Mutating a minibinder against a DUF721 domain-containing protein

The starting design is a helical minibinder of 76 residues that rests against a mostly helical surface of its target, a DUF721 domain-containing protein from Candidatus Acetothermia bacterium. All structures and binding outcomes here are computed predictions, and none is measured in an assay.

Target sequence: MNKKEIEEVFRRLNLLQDFHRQAPVLLWSEATGERLASSSEALYVKDGILHVRVESPSAGSELRLRSERIIDRLNGLVGRETVRRIKIEIGGKNEPSD

Starting design: MTLNEAMEAVVASGAKEEFLLAIAETNRHPSPGRKRRLRRMLREIVAPVGDPPDEEIAGILDHLIRFVAHLMRLAQ

Modelled complex:
């Protein structure tokens, strides 16, 4: 992308809205720790729900058990209540579905 | 200082567009000099709200750099 294309992208964005939608995705590894982050992938936030894909049922079970703590950590890192719930999908992390 | 407070300061800043463009340019052509300039710009942007220490500025900037890179990928 050249400078003008970059400027055009920034003119179209609602930066605070996009930040709140994307910050939990960017902060996922910090909130979960390296081990759980390596077996999971935060996908997006919609309506306060963070959608996460995990590699295995065991990663899903661990994530479900720690969900409240992880949500508190994510919201604490951001500095506001951005995530209310985590929705877990079990699937192949190494096979992107576009 | 929270990441949300820093982002709000950026949005309210008269230097918002200049700062975000500088991040995007640094993401394409990283260098220590560009990062030092970004740290100075961020410190000036948040000055009305606080005076965080250098380590905190660097951490906030790291997250903002990653956020902009992520947004640019989504915009494609």
């Amino acid at each position: 992308m050249n400078k003008k294309e970059i400027e055009e992208v920034f003119r179209r964005l609602n930066l605070l809205q996009d930040f709140h939608r994307q910050a939990p995705v960017l902060l996922w590894s910090e909130a979960t720790g390296e081990r759980l982050a390596s077996s999971s992938e935060a996908l997006y936030v919609k309506d306060g729900i963070l959608h996460v894909r995990v590699e295995s049922p065991s990663a899903g079970s661990e994530l479900r058990l720690r969900s409240e703590r992880i949500i508190d950590r994510l919201n604490g890192l951001v500095g506001r209540e951005t995530v209310r719930r985590i929705k877990i999908e079990i699937g192949g992390k190494n096979e992107p579905s576009d | 200082m929270t990441l949300n407070e820093a982002m709000e300061a950026v949005v309210a800043s008269g230097a918002k567009e200049e700062f975000l463009l500088a991040i995007a340019e640094t993401n394409r052509h990283p260098s220590p000099g560009r990062k030092r300039r970004l740290r100075r710009m961020l410190r000036e942007i948040v000055a009305p709200v606080g005076d965080p220490p250098d380590e905190e500025i660097a951490g906030i900037l790291d997250h903002l750099i990653r956020f902009v890179a992520h947004l640019m990928r989504l915009a494609q």

On binder helix 1, Leu3, Met7 and Val11 cover target Leu15, Leu16 and Phe19, while Asn4 hydrogen-bonds to target His20. Helix 2 lies against target Ile6, Phe10 and Leu15. On helix 4, Phe67 sits among target Asp18, Phe19 and Leu26, and His63 and Arg66 make polar contacts with target Glu30. Each step mutates the template, meaning the best binder design so far.

1. Verdict on L21N + H63F? Prediction: strongly beneficial. Binder His63 touches target Leu27 and hydrogen-bonds to Glu30; Phe63 gives up that bond and nestles among target Phe19, Ala23, Leu26 and Leu27. Asn21 loses the leucine's contacts with target Ile6, Glu7 and Phe10. A nonpolar ring filling a nonpolar patch is the likely source of the gain, though the mutations are not tested separately. This variant becomes the template.

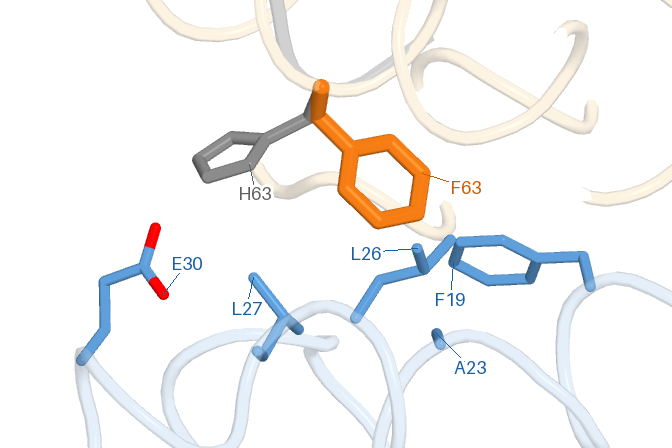
H63F, with the old side chain in gray, the new one in orange, and target Phe19, Ala23, Leu26, Leu27 and Glu30 in blue. Here and below, any dashes link polar atoms that lie close in one sampled model; the description keeps to bonds found in a majority of the models.

2. Would L3F + E8P compromise the binder's hold on the target? Prediction: yes, severely. In the template, Leu3 meets target Phe19, Leu27 and Val78, and Glu8 grazes target Leu16. The variant cannot be placed reliably, so there are no new contacts to compare. Proline may disrupt helix 1, or the larger ring may fit poorly. The template stays.

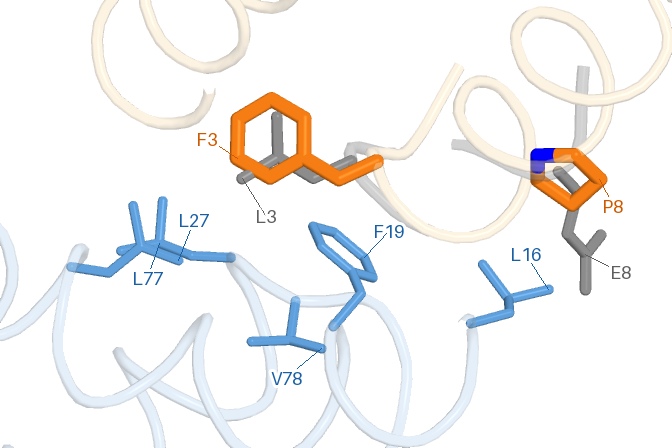
L3F + E8P with target Leu16, Phe19, Leu27 and Val78.

3. Is the L20M + F67W variant worth pursuing for binding? Prediction: no, it binds far worse. Met20 makes fuller contact with target Leu15 than leucine does. Trp67 keeps the phenylalanine's contacts with target Leu15, Phe19 and Leu26, adds Gln22 and hydrogen-bonds to Asp18. However, nearby binder His70 and Leu71 lose contacts, which suggests that the bulkier ring displaces its neighbors. Neither mutation is kept.

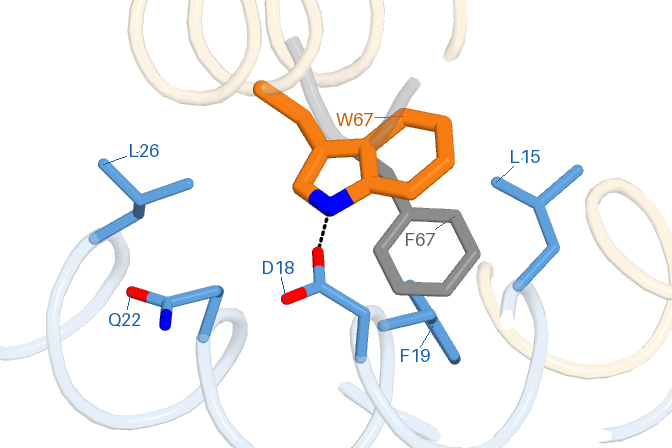
F67W with target Leu15, Asp18, Phe19, Gln22 and Leu26.

4. Verdict on M7Q + L71M? Prediction: detrimental. Binder Met7 covers target Leu16 and Phe19, whereas Gln7 reaches only Phe19, a ring that binder Leu3 and Asn4 now leave. Met71 extends beyond target Asp18 to Leu15 and Gln22. A polar amide on the hydrophobic face of helix 1 may cost more than this extra reach returns. The template stands.

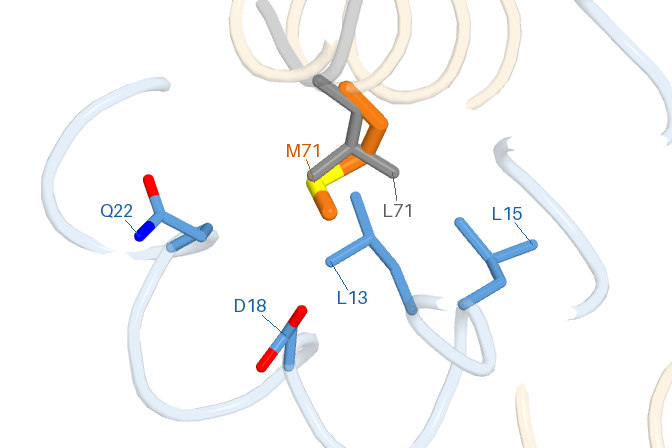
L71M with target Leu13, Leu15, Asp18 and Gln22.

5. Would R28K + R66T loosen the binder's hold? Prediction: unlikely; the hold stays about the same. Neither side chain at binder position 28 engages the target steadily. Arg66 forms a salt bridge with target Glu30 and a hydrogen bond to the Leu26 backbone, while Thr66 only brushes Leu26. These polar links appear dispensable, perhaps because water replaces them easily. The template is retained.

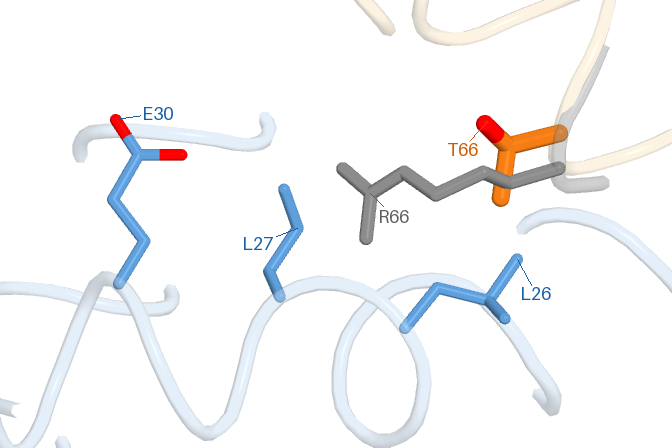
R66T with target Leu26, Leu27 and Glu30.

6. Is the L3K + R66M variant worth pursuing? Prediction: not for binding, which is essentially unchanged. Lys3 trades the leucine's packing against target Phe19, Leu27 and Val78 for hydrogen bonds to the backbone of Leu77 and Val78. Met66 leans on target Leu26 without the salt bridge, again suggesting that the bridge is optional. Neither mutation is carried forward.

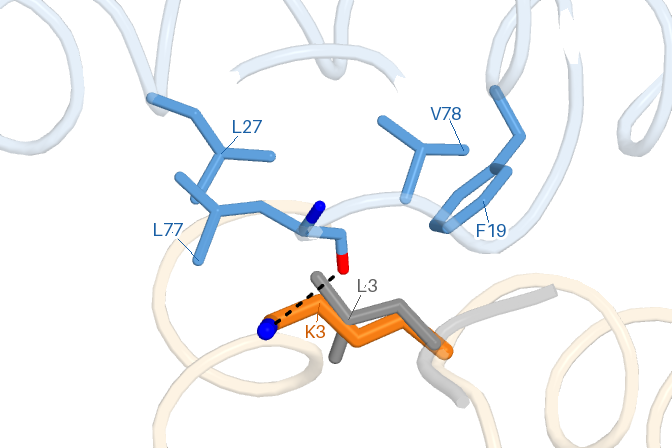
L3K with target Phe19, Leu27, Leu77 and Val78.

7. Verdict on V10I? Prediction: beneficial. Binder Val10 has no lasting contact with the target, but isoleucine, one carbon larger, reaches target Leu15. Binder Glu8 also settles against target Leu16, and binder Lys16 gains hydrogen bonds to the backbone of target Phe10 and Leu13. The added carbon plausibly fills a hydrophobic gap and helps seat both helices. Ile10 joins the template.

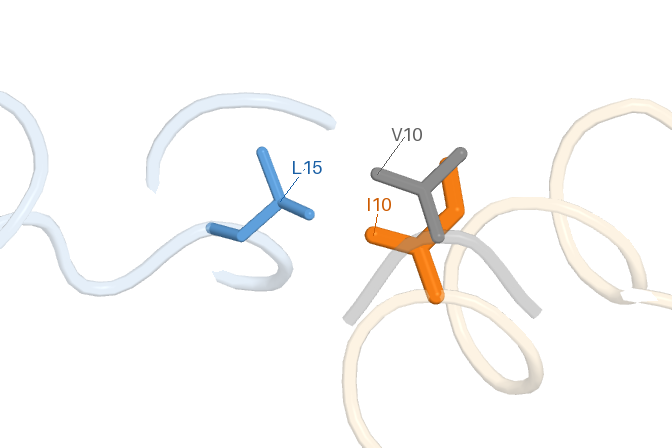
V10I with target Leu15.

8. Would F67V compromise the binder's hold? Prediction: yes, drastically. Binder Phe67 spans target Leu15, Asp18, Phe19 and Leu26, and with valine no dependable bound arrangement emerges. This mutation comes alone, so the loss belongs to position 67. Valine is probably too short to bridge these residues, and it is also less suited to a helix. Phe67 stays.

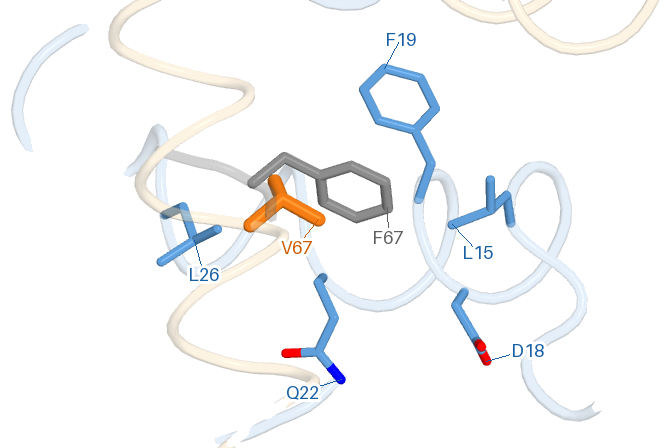
F67V with target Leu15, Asp18, Phe19, Gln22 and Leu26.

9. Is the K16R + L20F variant worth pursuing for binding? Prediction: no, it binds worse. Arg16 still touches target Leu15 but lacks the lysine's bonds to the target backbone. Phe20 keeps target Phe10 and adds Leu15, while binder Ile10 and Val11 lose that leucine. The missing bonds, or a ring crowding helix 1 aside, could be responsible. Both mutations are dropped.

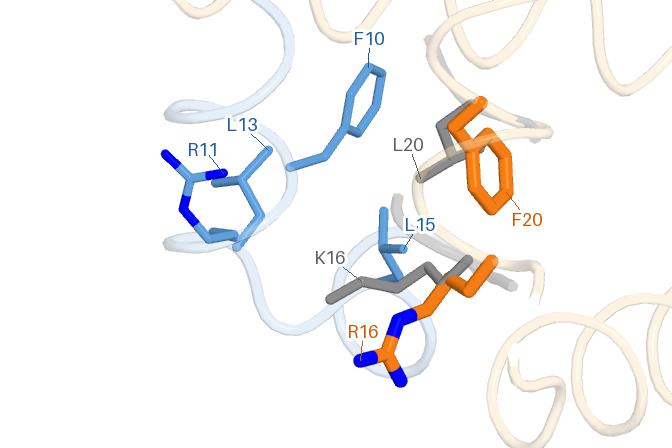
K16R + L20F with target Phe10, Arg11, Leu13 and Leu15.

10. Verdict on E17V + H70R? Prediction: beneficial. Binder Glu17 lies against target Arg11, and Val17 touches Phe10 as well. Arg70 preserves the histidine's hydrogen bond to target Gln22 and its packing against Gln22 and Leu26, then extends to Val25. Each mutation adds nonpolar contact, which may outweigh a few contacts lost elsewhere, but their shares cannot be separated. Both enter the template.

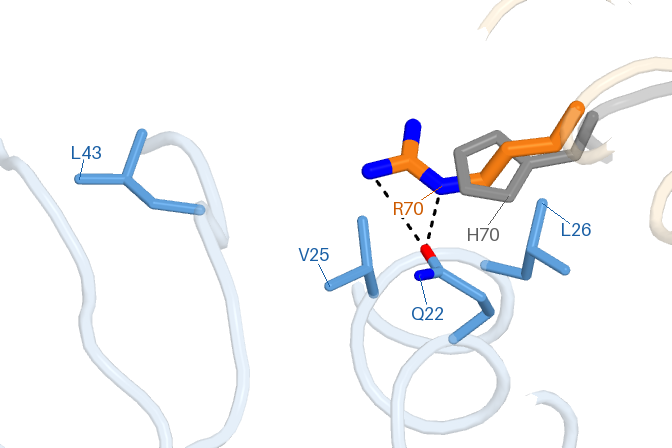
H70R with target Gln22, Val25, Leu26 and Leu43.

11. Would N4F + M72F weaken the binder's hold? Prediction: yes, it would. Phe4 stays beside target Phe19, His20 and Arg80 but cannot make the asparagine's hydrogen bond to His20. Phe72 adds target Met1 to the methionine's partners, Ile6 and Phe10. Binder Ile10 also leaves target Leu15, so a lost bond and a shifted fit may both contribute. The template is unchanged.

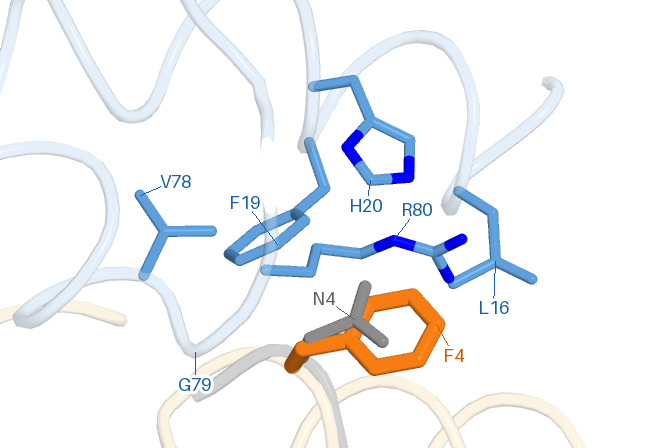
N4F with target Phe19, His20, Val78 and Arg80.

12. Is the N4Q + K16L variant worth pursuing for binding? Prediction: no, binding is weaker. Gln4 retains the hydrogen bond to target His20 but loses Phe19. Leu16 touches target Arg12 in place of Leu15, and its side chain cannot bond to the target backbone as lysine does. That missing tether may explain why binder Ile10 and Val17 also lose contacts. Neither mutation is adopted.

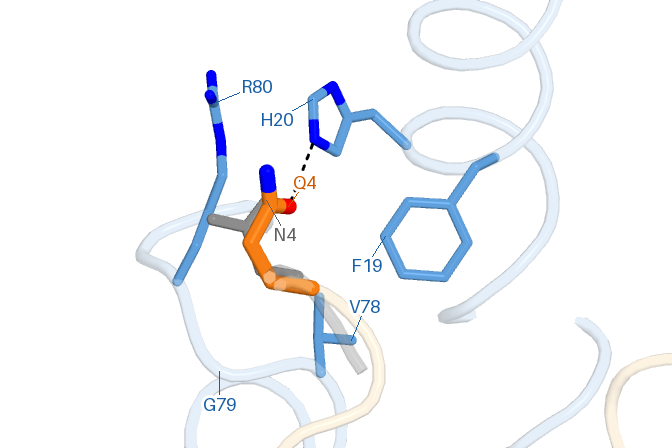
N4Q with target Phe19, His20, Val78, Gly79 and Arg80.

13. Verdict on L3V + L74G? Prediction: strongly detrimental. Val3 keeps target Phe19 and exchanges Leu27 for Val78, while Gly74 loses only a glancing contact with target Gln22. The contacts do not explain so large a drop. Since position 3 accepts lysine in step 6, one possibility is that flexible glycine destabilizes helix 4. The template stays.

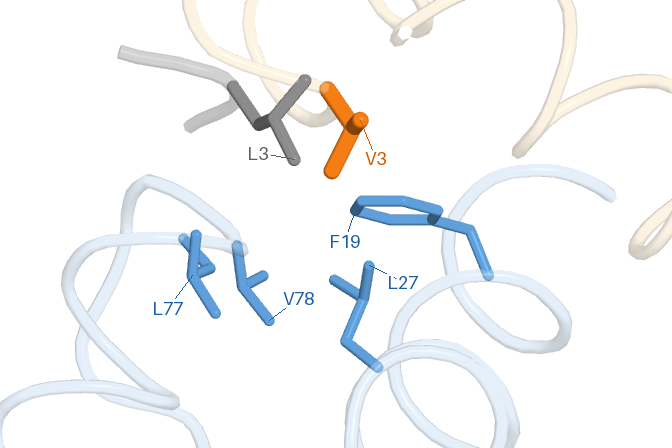
L3V with target Phe19, Leu27, Leu77 and Val78.

14. Would V68W + Q76E compromise the binder's hold? Prediction: yes, the hold loosens. Binder Val68 rests against target Phe10, whereas Trp68 merely skims Leu15. Glu76 loses the glutamine's faint contact with target Met1. Binder Ile10 and Lys16 also give up interactions, suggesting that tryptophan is too large for the valine's space. The pair is set aside.

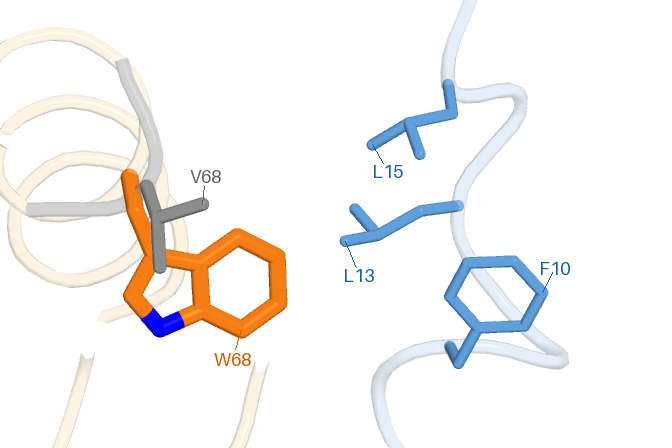
V68W with target Phe10, Leu13 and Leu15.

15. Is the F67I + A75K variant worth pursuing for binding? Prediction: no, it binds much worse. Ile67 holds target Phe19, Gln22 and Leu26 but misses Leu15 and Asp18. Position 75 stays marginal, with a light touch moving from target Met1 and Val9 to Asp18. In view of step 8, losing the ring's reach is the likelier cause. The template stands.

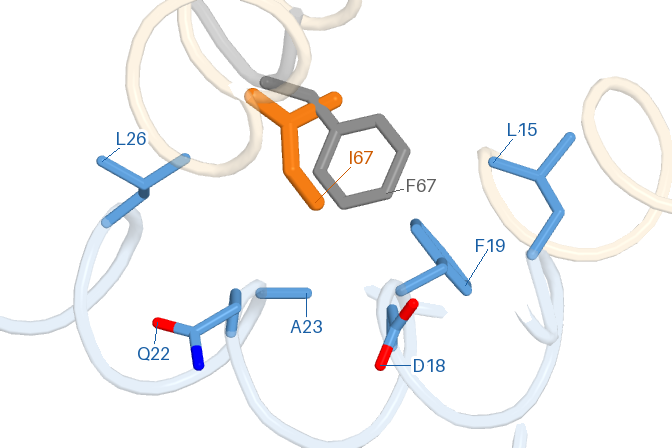
F67I with target Leu15, Asp18, Phe19, Gln22 and Leu26.

16. Verdict on N4L + K16V? Prediction: detrimental. Leu4 keeps the main-chain hydrogen bond with target Val78 but loses the side-chain bond to His20. Val16 scarcely reaches target Leu15 and forfeits the lysine's bonds to the Phe10 and Leu13 backbone. Nonpolar side chains seem poor substitutes at one or both positions. Asn4 and Lys16 remain in the template.

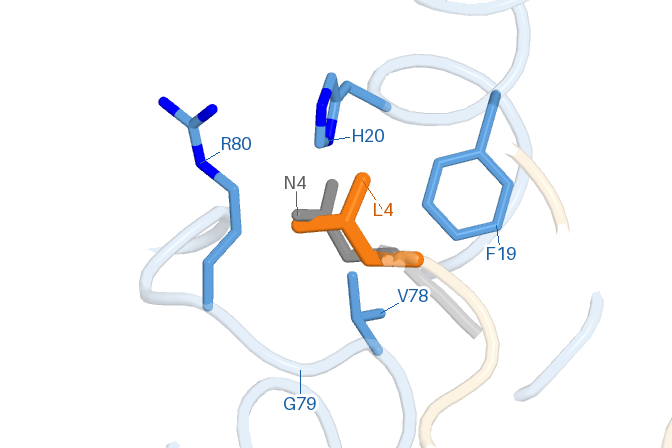
N4L with target Phe19, His20, Val78 and Arg80.

17. Would F63L + A75G loosen the binder's hold? Prediction: yes, greatly. Leu63 still meets target Phe19, Leu26 and Leu27 but no longer reaches Ala23. Gly75 loses the alanine's slight contacts with target Met1 and Val9. Leucine may underfill the hydrophobic patch, and glycine may fray the end of helix 4. Neither mutation is kept.

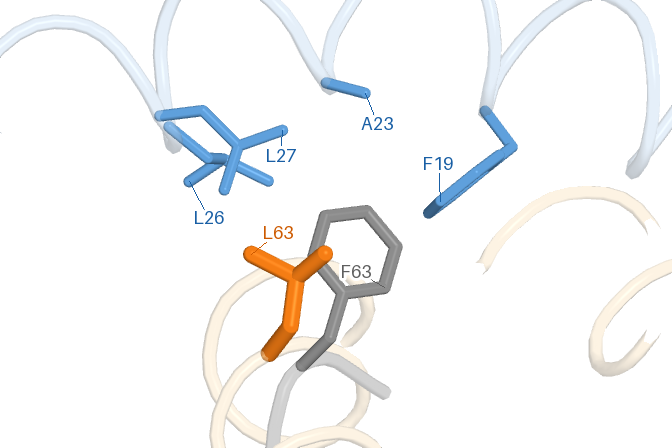
F63L with target Phe19, Ala23, Leu26 and Leu27.

18. Is the F67S variant worth pursuing for binding? Prediction: no, it binds far worse. Binder Phe67 contacts target Leu15, Asp18, Phe19, Gln22 and Leu26, while the serine variant finds no convincing position on the target. A small polar side chain presumably leaves this largely hydrophobic site empty. The template keeps Phe67.

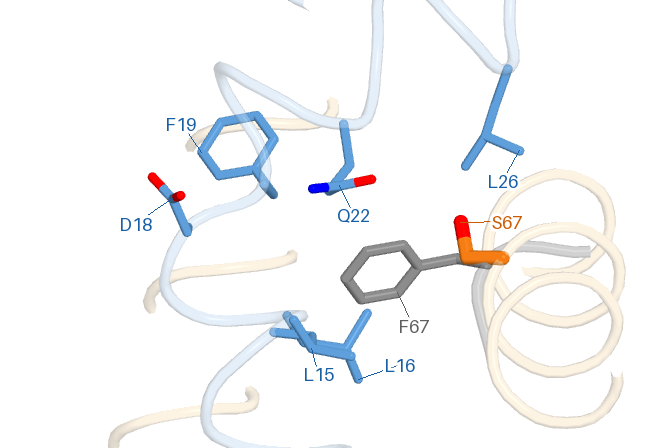
F67S with target Leu15, Asp18, Phe19, Gln22 and Leu26.

The best design overall comes from step 10 and carries V10I + E17V + L21N + H63F + H70R. It is predicted to bind far better than the starting design, and its interface is modelled with confidence.

Final design: MTLNEAMEAIVASGAKVEFLNAIAETNRHPSPGRKRRLRRMLREIVAPVGDPPDEEIAGILDFLIRFVARLMRLAQ

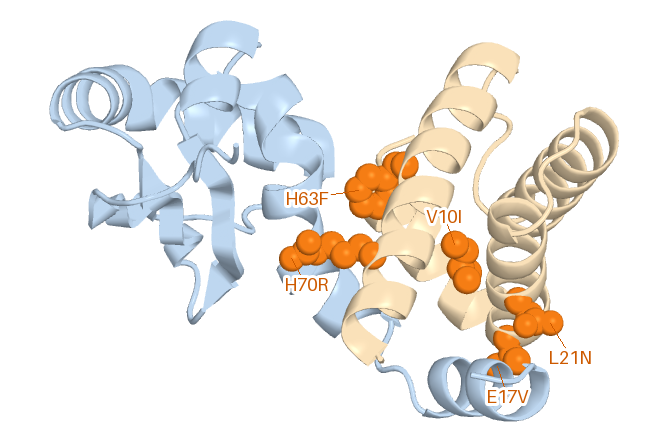
The whole final complex, with the target in pale blue, the binder in pale orange, and side chains that differ from the start as orange spheres.

For this target, the predictions favor phenylalanines at binder positions 63 and 67, covering the hydrophobic surface around target Phe19 and Leu26. The evidence is firmest at 67, where valine and serine each do great harm alone, and tryptophan and isoleucine fare badly in pairs. Isoleucine is preferred to valine at binder position 10, where it reaches target Leu15.

Around this core, the evidence comes from paired mutations. The predictions favor modest nonpolar side chains against target Phe10, namely binder Val17, Leu20, Val68 and Met72. They also favor polar side chains of suitable length: Asn4 for target His20, Lys16 for the backbone of target Phe10 and Leu13, and Arg70 for target Gln22. The salt bridge from binder Arg66 appears optional.

The predictions argue against shrinking either central phenylalanine, adding bulky rings at the surrounding positions tried, making binder position 7 polar, or putting proline or glycine into the helices. A larger side chain can gain contacts of its own while its neighbors lose theirs, so judge each mutation across the whole interface.